# Designing a minibinder against an antibiotic biosynthesis monooxygenase

The target was an antibiotic biosynthesis monooxygenase from Gammaproteobacteria, and the sequence shown may be one domain of it. The binder was a minibinder of 64 residues. Every structure and every verdict on binding here was computed, and none was measured at the bench.

Target sequence: MHVTEIVLFRTKPDCADEGLELARKVPQEAAKFGRMREHRTYRSTEDPCLLCHHIVWESMADFEKANAHFSDFPSGPRLMACMEPDMTMHHFELMSQGQGQQAEAVQKA

Starting binder sequence: MMTKEELRREIRRLVEENKDKPKFKVTPEQMKKIERFIETAPIEELREAYEWAKKGVLYYLLLA

Co-folded model of the target and the binder:
């Protein structure tokens, strides 16, 4: 069963640009240790220091395998140094999925 | 303000509380790294580790 990982964290204000760059690299590095289907990095539209990792693993075991190797991620230590010590991480099972209405179609309505 | 010894004690307590939780499960090798960090880190690193550990996040302890 695929598992979606959502991580919310904040960069320190004085390294927000570096923190974002490192945050983009961490999921790529994690993918070397567990089977990852996709990853996305988001930045809050309300708080530029608030970031989100959205990662889909093939299984919870794949996350656990990658997690056990966190100290082997080259960008991990630098990202943690850029972060406020305030992180949440949760894992989810997909329960439903759909398609939105395309913007072009909405305008025609 | 906490001394080094008080920080070490509290960090060890939080590690024991969190090390077996699924998200933050640590291997025996990782546990050795955590113990080395706690024993050798300067006080500023212990303070940062304590803040992370209070949130249940053990990753900072593995960066030594």

The site on the target combined three kinds of surface. Its helices offered Met60, Phe63, Glu64, Asn67, Ala68, Phe70, Ser71, Pro77 and Met80. Its strands offered Asp86, Met87, Met89, His90 and His91, and its loops added Lys12, Met83, Glu84 and Pro85. Much of this is greasy, with a few charged and polar groups among the methionines and phenylalanines.

In the starting model, the binder's Lys23 side chain hydrogen-bonded to the target's Met89 backbone, and its Gln30 side chain did the same with the Ala68 backbone. Lys33 hydrogen-bonded to Ser71. The binder's Trp52 lay across Met80, Met83, Glu84 and Pro85, with Glu51 also against Pro85. Val57 met Met87, Tyr59 reached several target residues, Tyr60 met Met80, and Leu63 sat against Phe70 and Pro77.

Each variant below was built on the running best, which at the outset was the starting design.

## 1. p.Tyr59Ile/p.Tyr60Leu

Both substitutions fell on the binder's last helix. Tyr59 hydrogen-bonded to the target's Asn67 and packed against Asn67, Phe70, Met80, Met87 and Met89. Its neighbor Tyr60 rested on Met80.

p.Tyr59Ile/p.Tyr60Leu and predicted binding to the target: downward, by a plain margin. The starting design remained the running best. The model gave no dependable placement for either new side chain. Both replacements are aliphatic and lack tyrosine's hydroxyl, so losing the Asn67 hydrogen bond may have contributed, though the pair was not separated.

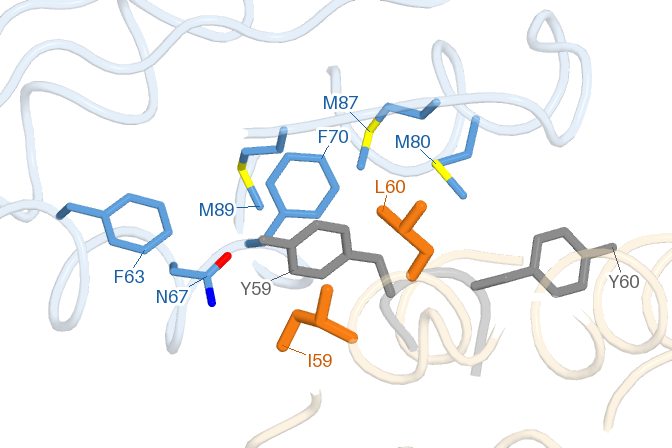
Close-up of p.Tyr59Ile/p.Tyr60Leu, with old side chains in gray, new ones in orange, and target residues Phe63, Asn67, Phe70, Met80, Met87 and Met89 in blue. Here and below, any dashes link polar atoms that lie close in one sampled model; the discussion ignores those that don't recur across predictions.

## 2. p.Pro22Gln/p.Lys23Glu

These substitutions sat in the loop before the binder's second helix. Pro22 had no steady contact with the target. Lys23 packed on the target's Met89 and hydrogen-bonded to its backbone.

Here is the computed call for p.Pro22Gln/p.Lys23Glu: binding was up, by a large margin. The variant became the running best. Glu23 packed on Met89, His90 and His91, and its side chain hydrogen-bonded to both the backbone and the side chain of His91. Elsewhere, the binder's Lys55 came to rest on Asp86. A likely reason is that an acidic side chain suits the histidine, although Gln22, still without a steady contact, arrived in the same step.

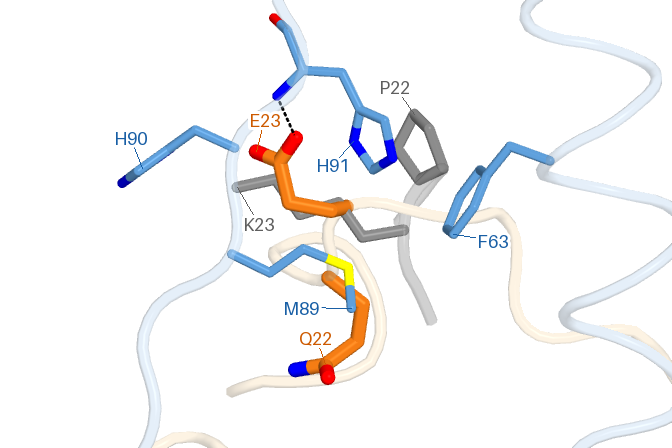
Close-up of p.Lys23Glu and p.Pro22Gln, with target residues Phe63, Met89, His90 and His91.

## 3. p.Glu23Asn/p.Phe24Tyr/p.Tyr59Lys

Glu23 held the His91 contacts just described. Phe24, beside it in the loop, had no steady partner on the target. Tyr59 still spanned Asn67, Phe70, Met80, Met87 and Met89.

p.Glu23Asn/p.Phe24Tyr/p.Tyr59Lys, when placed in the running best, was predicted to shift binding unfavorably, and by a lot. It was not carried forward. Asn23 made only faint contact with the target's Met60, Met89, His90 and His91. Tyr24 gained Phe63, Asn67 and Met89, and the binder's Glu48 formed a salt bridge with Lys12. Lys59 kept the Asn67 hydrogen bond, Phe70 and Met80 but lost both strand methionines. The weakened hold at position 23 may have outweighed the gains, but three changes came together.

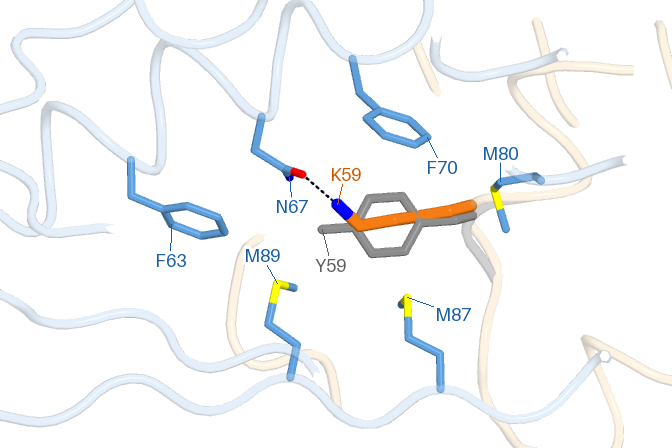
Close-up of p.Tyr59Lys, with target residues Phe63, Asn67, Phe70, Met80, Met87 and Met89.

## 4. p.Lys55Leu/p.Tyr59Arg/p.Leu63Ile

Lys55, on the binder's third helix, packed on the target's Asp86. Tyr59 had its usual broad set of contacts, and Leu63, near the chain's end, touched Phe70, Pro77 and Met80.

Following p.Lys55Leu/p.Tyr59Arg/p.Leu63Ile, this binder was predicted to bind the target more strongly, by a plain margin. It became the running best. Leu55 covered Pro85 as well as Asp86, and Ile63 added Ser71 to its contacts. Arg59 kept the Asn67 hydrogen bond, Phe70 and Met80 while giving up Met87 and Met89. Trp52 lost its touch on Asp86. The added greasy contact at 55 and 63 may have helped, but no one substitution can claim the gain.

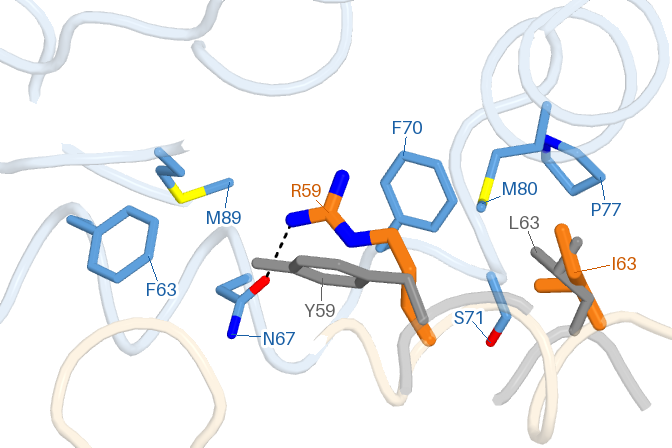
Close-up of p.Tyr59Arg and p.Leu63Ile, with target residues Phe63, Asn67, Phe70, Ser71, Pro77, Met80 and Met89.

## 5. p.Gln30Tyr

This single substitution was on the binder's second helix, where the Gln30 side chain hydrogen-bonded to the backbone of the target's Ala68.

Engagement of the target by the p.Gln30Tyr variant was predicted to wane sharply. The running best stood. Tyr30 had no reliable modelled position. Tyrosine is much bulkier than glutamine and lacks its amide, so it probably could not replace that contact.

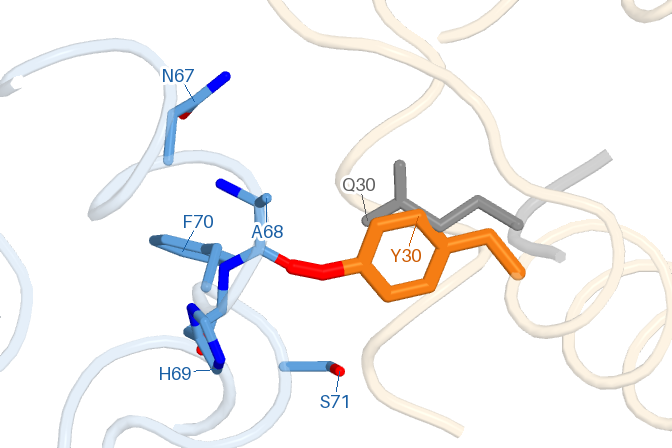
Close-up of p.Gln30Tyr, with target residues Asn67, Ala68, His69, Phe70 and Ser71.

## 6. p.Glu48Lys/p.Trp52Tyr/p.Leu55Lys

All three lay on the binder's third helix. Glu48 only grazed the target's Met83. Trp52 covered Met80, Met83, Glu84 and Pro85, and Leu55 packed on Pro85 and Asp86.

p.Glu48Lys/p.Trp52Tyr/p.Leu55Lys probably impaired binding, and the predicted loss was large. The earlier design was kept. None of the new side chains had a trustworthy pose. Tyrosine offers less greasy surface than tryptophan, which may have mattered, but the three changes were not separated.

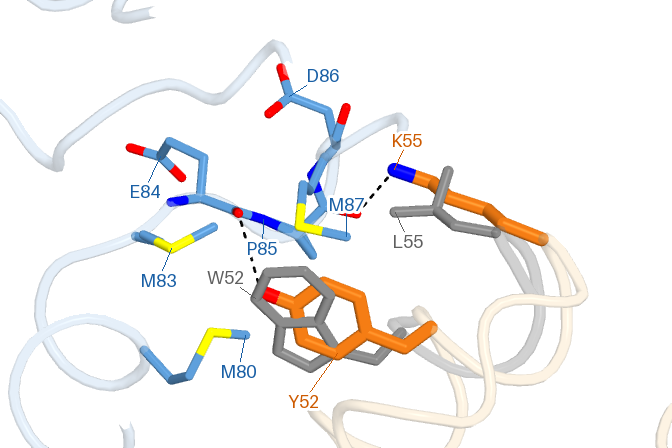
Close-up of p.Trp52Tyr and p.Leu55Lys, with target residues Met80, Met83, Glu84, Pro85, Asp86 and Met87.

## 7. p.Leu55Arg/p.Arg59Lys

Leu55 packed on the target's Pro85 and Asp86. Arg59 hydrogen-bonded to Asn67 and lay against Phe70 and Met80.

p.Leu55Arg/p.Arg59Lys and predicted binding to the target: downward, and far so. The variant was dropped. Arg55 did find partners, with a side-chain hydrogen bond to the Pro85 backbone and a salt bridge to Asp86. Lys59 kept Phe70 and Met80 but lost the Asn67 hydrogen bond, and the salt bridge between the binder's Lys25 and the target's Glu64 also vanished. The new polar contacts apparently did not make up for those losses.

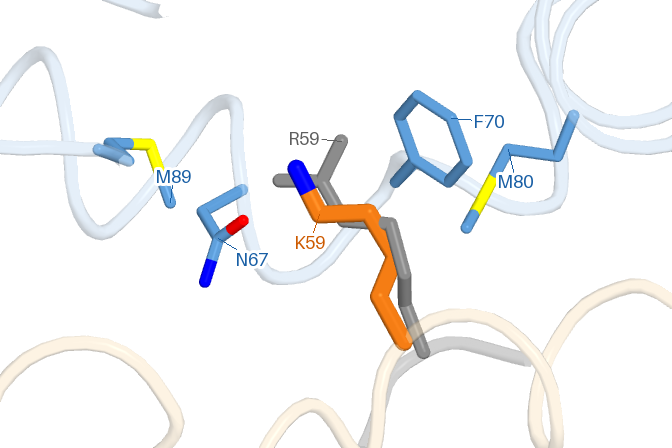
Close-up of p.Arg59Lys, with target residues Asn67, Phe70, Met80 and Met89.

## 8. p.Gln22Met/p.Ile63Val

In the running best, Gln22 packed on the target's Met60, and Ile63 reached Phe70, Ser71, Pro77 and Met80.

Here is the predicted call for p.Gln22Met/p.Ile63Val: binding was down, by a plain margin. The running best did not change. Met22 kept Met60 and added Glu64. Val63 lost Phe70, and the Lys25 salt bridge with Glu64 was gone. Valine is smaller than isoleucine, which may account for the lost Phe70 contact, though either substitution could lie behind the result.

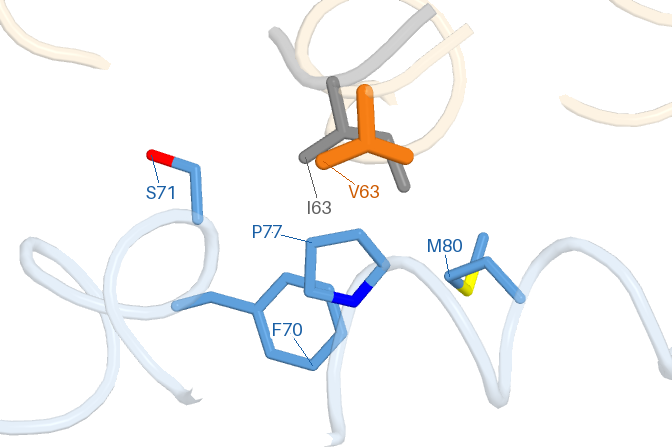
Close-up of p.Ile63Val, with target residues Phe70, Ser71, Pro77 and Met80.

## 9. p.Lys25Tyr/p.Arg59Thr

Lys25, in the same loop as Glu23, formed a salt bridge with the target's Glu64. Arg59 held Asn67, Phe70 and Met80.

p.Lys25Tyr/p.Arg59Thr, when placed in the running best, was predicted to shift binding unfavorably, by a large margin. It was set aside. Tyr25 only brushed Asn67 and Ala68. Thr59 still met Phe70 and Met80 but had no hydrogen bond to Asn67. Glu23 lost its bond to the His91 backbone, and Ile63 lost Phe70. Both new side chains are uncharged, so losing two positive charges near an acidic residue may have hurt.

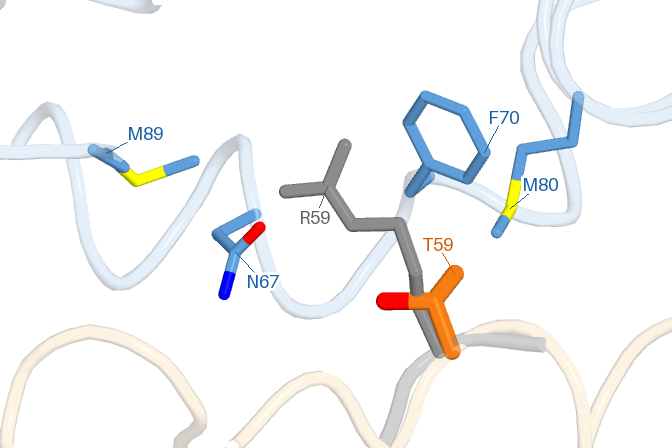
Close-up of p.Arg59Thr, with target residues Asn67, Phe70, Met80 and Met89.

## 10. p.Val57Leu/p.Arg59Lys

Val57, in the loop leading into the binder's last helix, packed on the target's Met87. Arg59 had its contacts with Asn67, Phe70 and Met80.

Following p.Val57Leu/p.Arg59Lys, this binder was predicted to bind the target much more weakly. The previous design stayed in place. Neither new side chain could be placed with any assurance. Leucine is larger than valine and may have fitted poorly beside Met87, but the lysine at 59 clouds that reading.

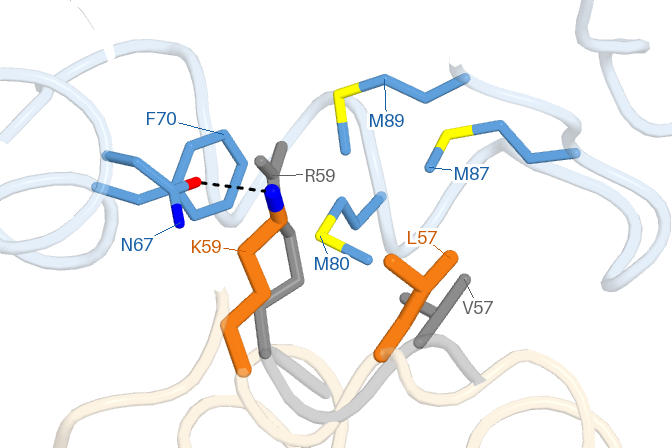
Close-up of p.Arg59Lys and p.Val57Leu, with target residues Asn67, Phe70, Met80, Met87 and Met89.

## 11. p.Lys25Ser/p.Arg59Lys/p.Tyr60Leu

Lys25 supplied the salt bridge to the target's Glu64, Arg59 the hydrogen bond to Asn67, and Tyr60 a contact with Met80.

Engagement of the target by the p.Lys25Ser/p.Arg59Lys/p.Tyr60Leu variant was predicted to wane by a large margin. Nothing was carried forward. The modelled pose was too uncertain to read new contacts. Serine is short and uncharged, so it could not have kept the salt bridge. How much that counted among three changes is unknown.

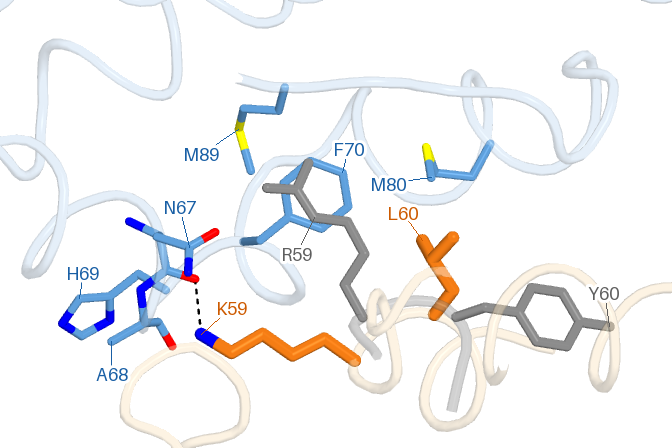
Close-up of p.Arg59Lys and p.Tyr60Leu, with target residues Asn67, Ala68, His69, Phe70, Met80 and Met89.

## 12. p.Arg59Asp/p.Ile63Tyr

Arg59 again touched Asn67, Phe70 and Met80 on the target, while Ile63 packed on Phe70, Ser71, Pro77 and Met80.

p.Arg59Asp/p.Ile63Tyr probably impaired binding, with a large predicted loss. The running best held its place. No firm position emerged for Asp59 or Tyr63. Aspartate reverses the charge and is much shorter than arginine, while tyrosine is bulkier than isoleucine. Either change could have been disruptive.

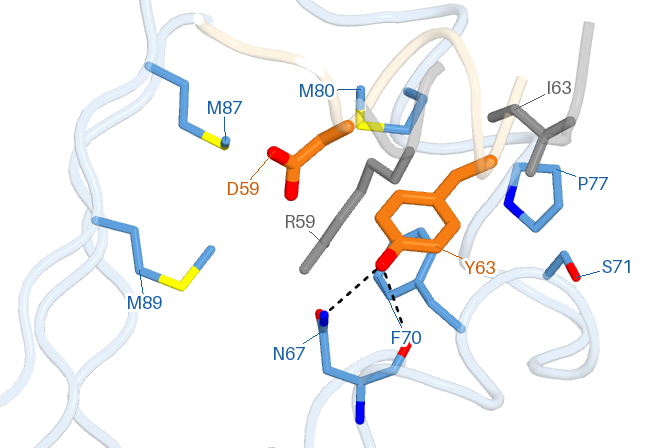
Close-up of p.Ile63Tyr and p.Arg59Asp, with target residues Asn67, Phe70, Ser71, Pro77, Met80, Met87 and Met89.

## 13. p.Glu23Lys/p.Leu55Ile

Glu23 packed on the target's Met89, His90 and His91 and hydrogen-bonded to the His91 backbone and side chain. Leu55 covered Pro85 and Asp86.

p.Glu23Lys/p.Leu55Ile and predicted binding to the target: downward, by a plain margin. The variant was not adopted. Lys23 was far from idle: it packed on Phe63, Met89 and His91, kept a hydrogen bond to His91, and made another through its own backbone to Asn67. Ile55 kept only Asp86. Glu48 gained a salt bridge to Lys12, Trp52 gained Met87, and Arg59 bonded to the Asn67 backbone. Against that, Gln22 lost Met60, Lys25 lost Glu64, and Gln30 lost the Ala68 backbone. Those scattered losses may have outweighed the gains.

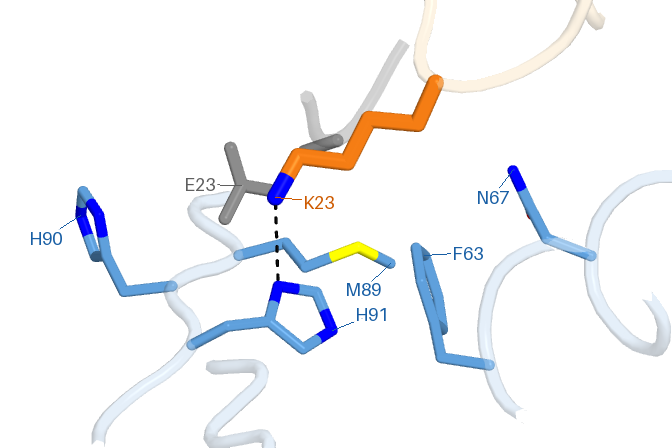
Close-up of p.Glu23Lys, with target residues Phe63, Asn67, Met89, His90 and His91.

## 14. p.Tyr60Ile

This substitution stood alone. Tyr60, on the binder's last helix, packed on the target's Met80.

Here is the modelled call for p.Tyr60Ile: binding was down, by a large margin. The running best was retained. Ile60 had no settled pose. Isoleucine lacks the aromatic ring and the hydroxyl, and losing one or both probably mattered, though one contact with Met80 hardly explains so large a drop.

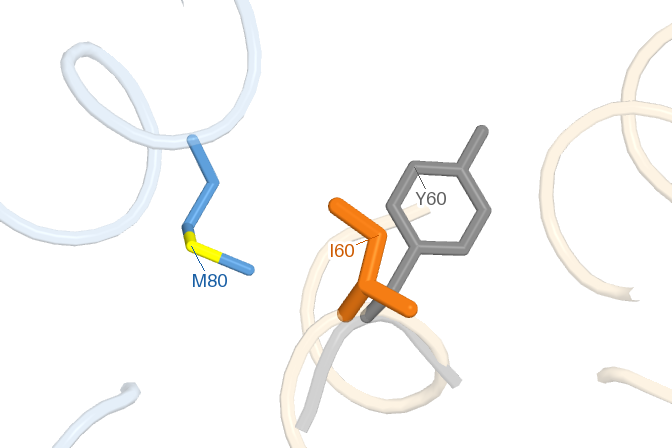
Close-up of p.Tyr60Ile, with target residue Met80.

## 15. p.Leu62Asn

Leu62, also on the last helix, made only slight contact with the target's Ser71.

p.Leu62Asn, when placed in the running best, was predicted to shift binding unfavorably, again by a large margin. It went no further. Asn62 could not be placed reliably. So slight a contact does not explain the result. Perhaps the binder itself needed a greasy side chain here, since asparagine is polar.

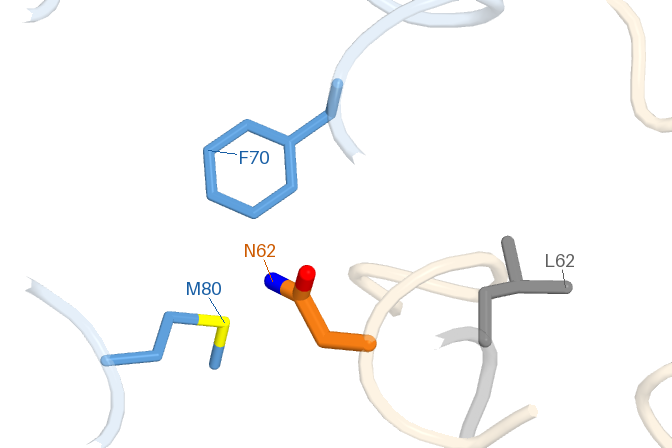
Close-up of p.Leu62Asn, laid onto the earlier design's pose, with target residues Phe70 and Met80.

## 16. p.Gln22Val/p.Glu23Asn/p.Val57Met

Gln22 packed on the target's Met60, Glu23 held His91 and its neighbors, and Val57 sat on Met87.

Following p.Gln22Val/p.Glu23Asn/p.Val57Met, this binder was predicted to bind the target far more weakly. The running best was untouched. The model offered no solid contacts for the three newcomers. Asparagine lacks glutamate's negative charge, which may have cost contact with His91, but the other two changes share the blame.

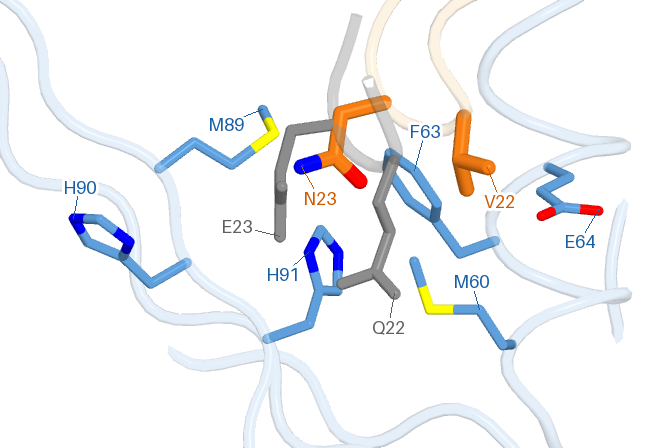
Close-up of p.Glu23Asn and p.Gln22Val, with target residues Met60, Phe63, Glu64, Met89, His90 and His91.

## 17. p.Glu23Asp/p.Tyr60Phe

Glu23 had its contacts with the target's Met89, His90 and His91, and Tyr60 packed on Met80.

Engagement of the target by the p.Glu23Asp/p.Tyr60Phe variant was predicted to wane, and strongly. The earlier design carried on. No dependable contacts could be read for Asp23 or Phe60. Aspartate keeps the charge but is shorter, and phenylalanine keeps the ring but drops the hydroxyl. Either small difference may have mattered, and the pair cannot say which.

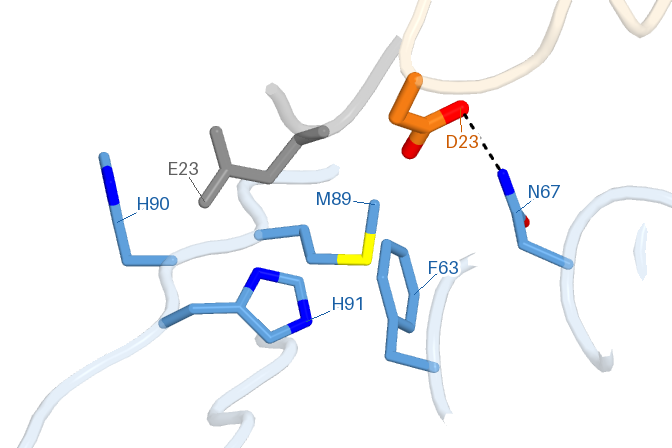
Close-up of p.Glu23Asp, with target residues Phe63, Asn67, Met89, His90 and His91.

## 18. p.Glu23Phe/p.Arg59Gly

Glu23 was again the residue on the target's His91, and Arg59 the one on Asn67, Phe70 and Met80.

p.Glu23Phe/p.Arg59Gly probably impaired binding, by a large predicted margin. The running best remained. Neither position had a credible pose. Phenylalanine cannot make glutamate's side-chain hydrogen bonds, and glycine has no side chain to reach with, so both anchors were probably lost.

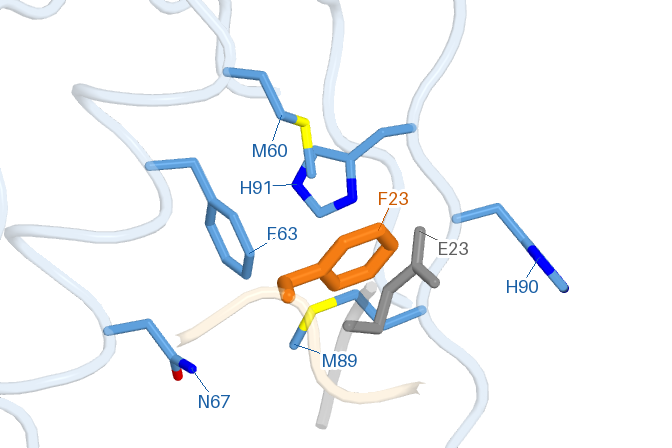
Close-up of p.Glu23Phe, laid onto the earlier design's pose, with target residues Met60, Phe63, Asn67, Met89, His90 and His91.

## 19. p.Leu62Phe

Leu62 came up once more, this time alone, with its same faint contact with the target's Ser71.

p.Leu62Phe and predicted binding to the target: upward, by a plain margin. This variant became the running best. Phe62 still only skimmed Ser71. Elsewhere, the binder's Thr27 gained Ala68, and Arg59 lost Met80. These contacts do not clearly explain the gain. A larger greasy side chain may have steadied the binder itself, but that is a guess.

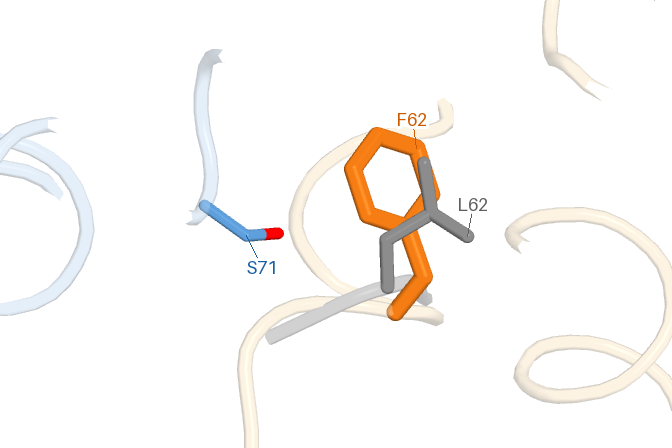
Close-up of p.Leu62Phe, with target residue Ser71.

## The best design

The overall best was the p.Leu62Phe variant, which also carried Gln22, Glu23, Leu55, Arg59 and Ile63. It was predicted to bind far better than the starting design, with a confident modelled interface.

Final binder sequence: MMTKEELRREIRRLVEENKDKQEFKVTPEQMKKIERFIETAPIEELREAYEWAKLGVLRYLFIA

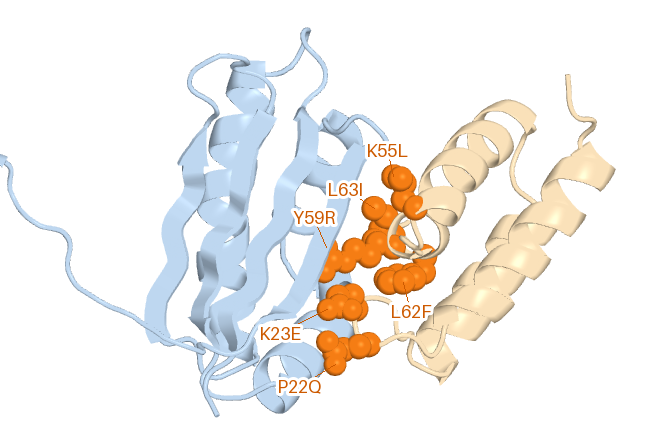
The whole final complex, with the target in pale blue, the binder in pale orange, and the side chains that differ from the start as orange spheres.

## What this target wants from a binder

At the strand edge, the predictions favored glutamate at binder position 23, facing the target's Met89 and His91. Asparagine, lysine, aspartate and phenylalanine all came out worse there, though always alongside other substitutions. Nearby, they favored glutamine at 22 against Met60 and lysine at 25 facing Glu64, with the same caveat.

On the second helix, glutamine at 30 has firmer support: replacing it alone with tyrosine brought a large predicted loss. It calls for a side chain that can hydrogen-bond to the Ala68 backbone without much bulk.

Along the greasy patch formed by Met80, Met83 and Pro85, the predictions favored a broad tryptophan at 52 and leucine at 55. Charged residues at 55 lost out in mixed variants, even when arginine formed a salt bridge. Valine at 57 suited Met87 better than leucine or methionine did, again only in combinations.

On the last helix, arginine at 59 belonged to a winning trio, and every later replacement lost in company. Its likely role is a long, positive side chain reaching Asn67 and Phe70. Tyrosine at 60 is better supported, since isoleucine alone was strongly disfavored. Position 62 was tested only by single changes, which favored phenylalanine over leucine and leucine over asparagine, for reasons the contacts leave open. Isoleucine at 63 suited Phe70, Pro77 and Met80, while valine and tyrosine fared worse in mixed variants.

What the predictions advise against is trading Glu23 for another residue, crowding the Ala68 backbone, placing a polar residue at 62, and counting on a new salt bridge to repay contacts lost elsewhere.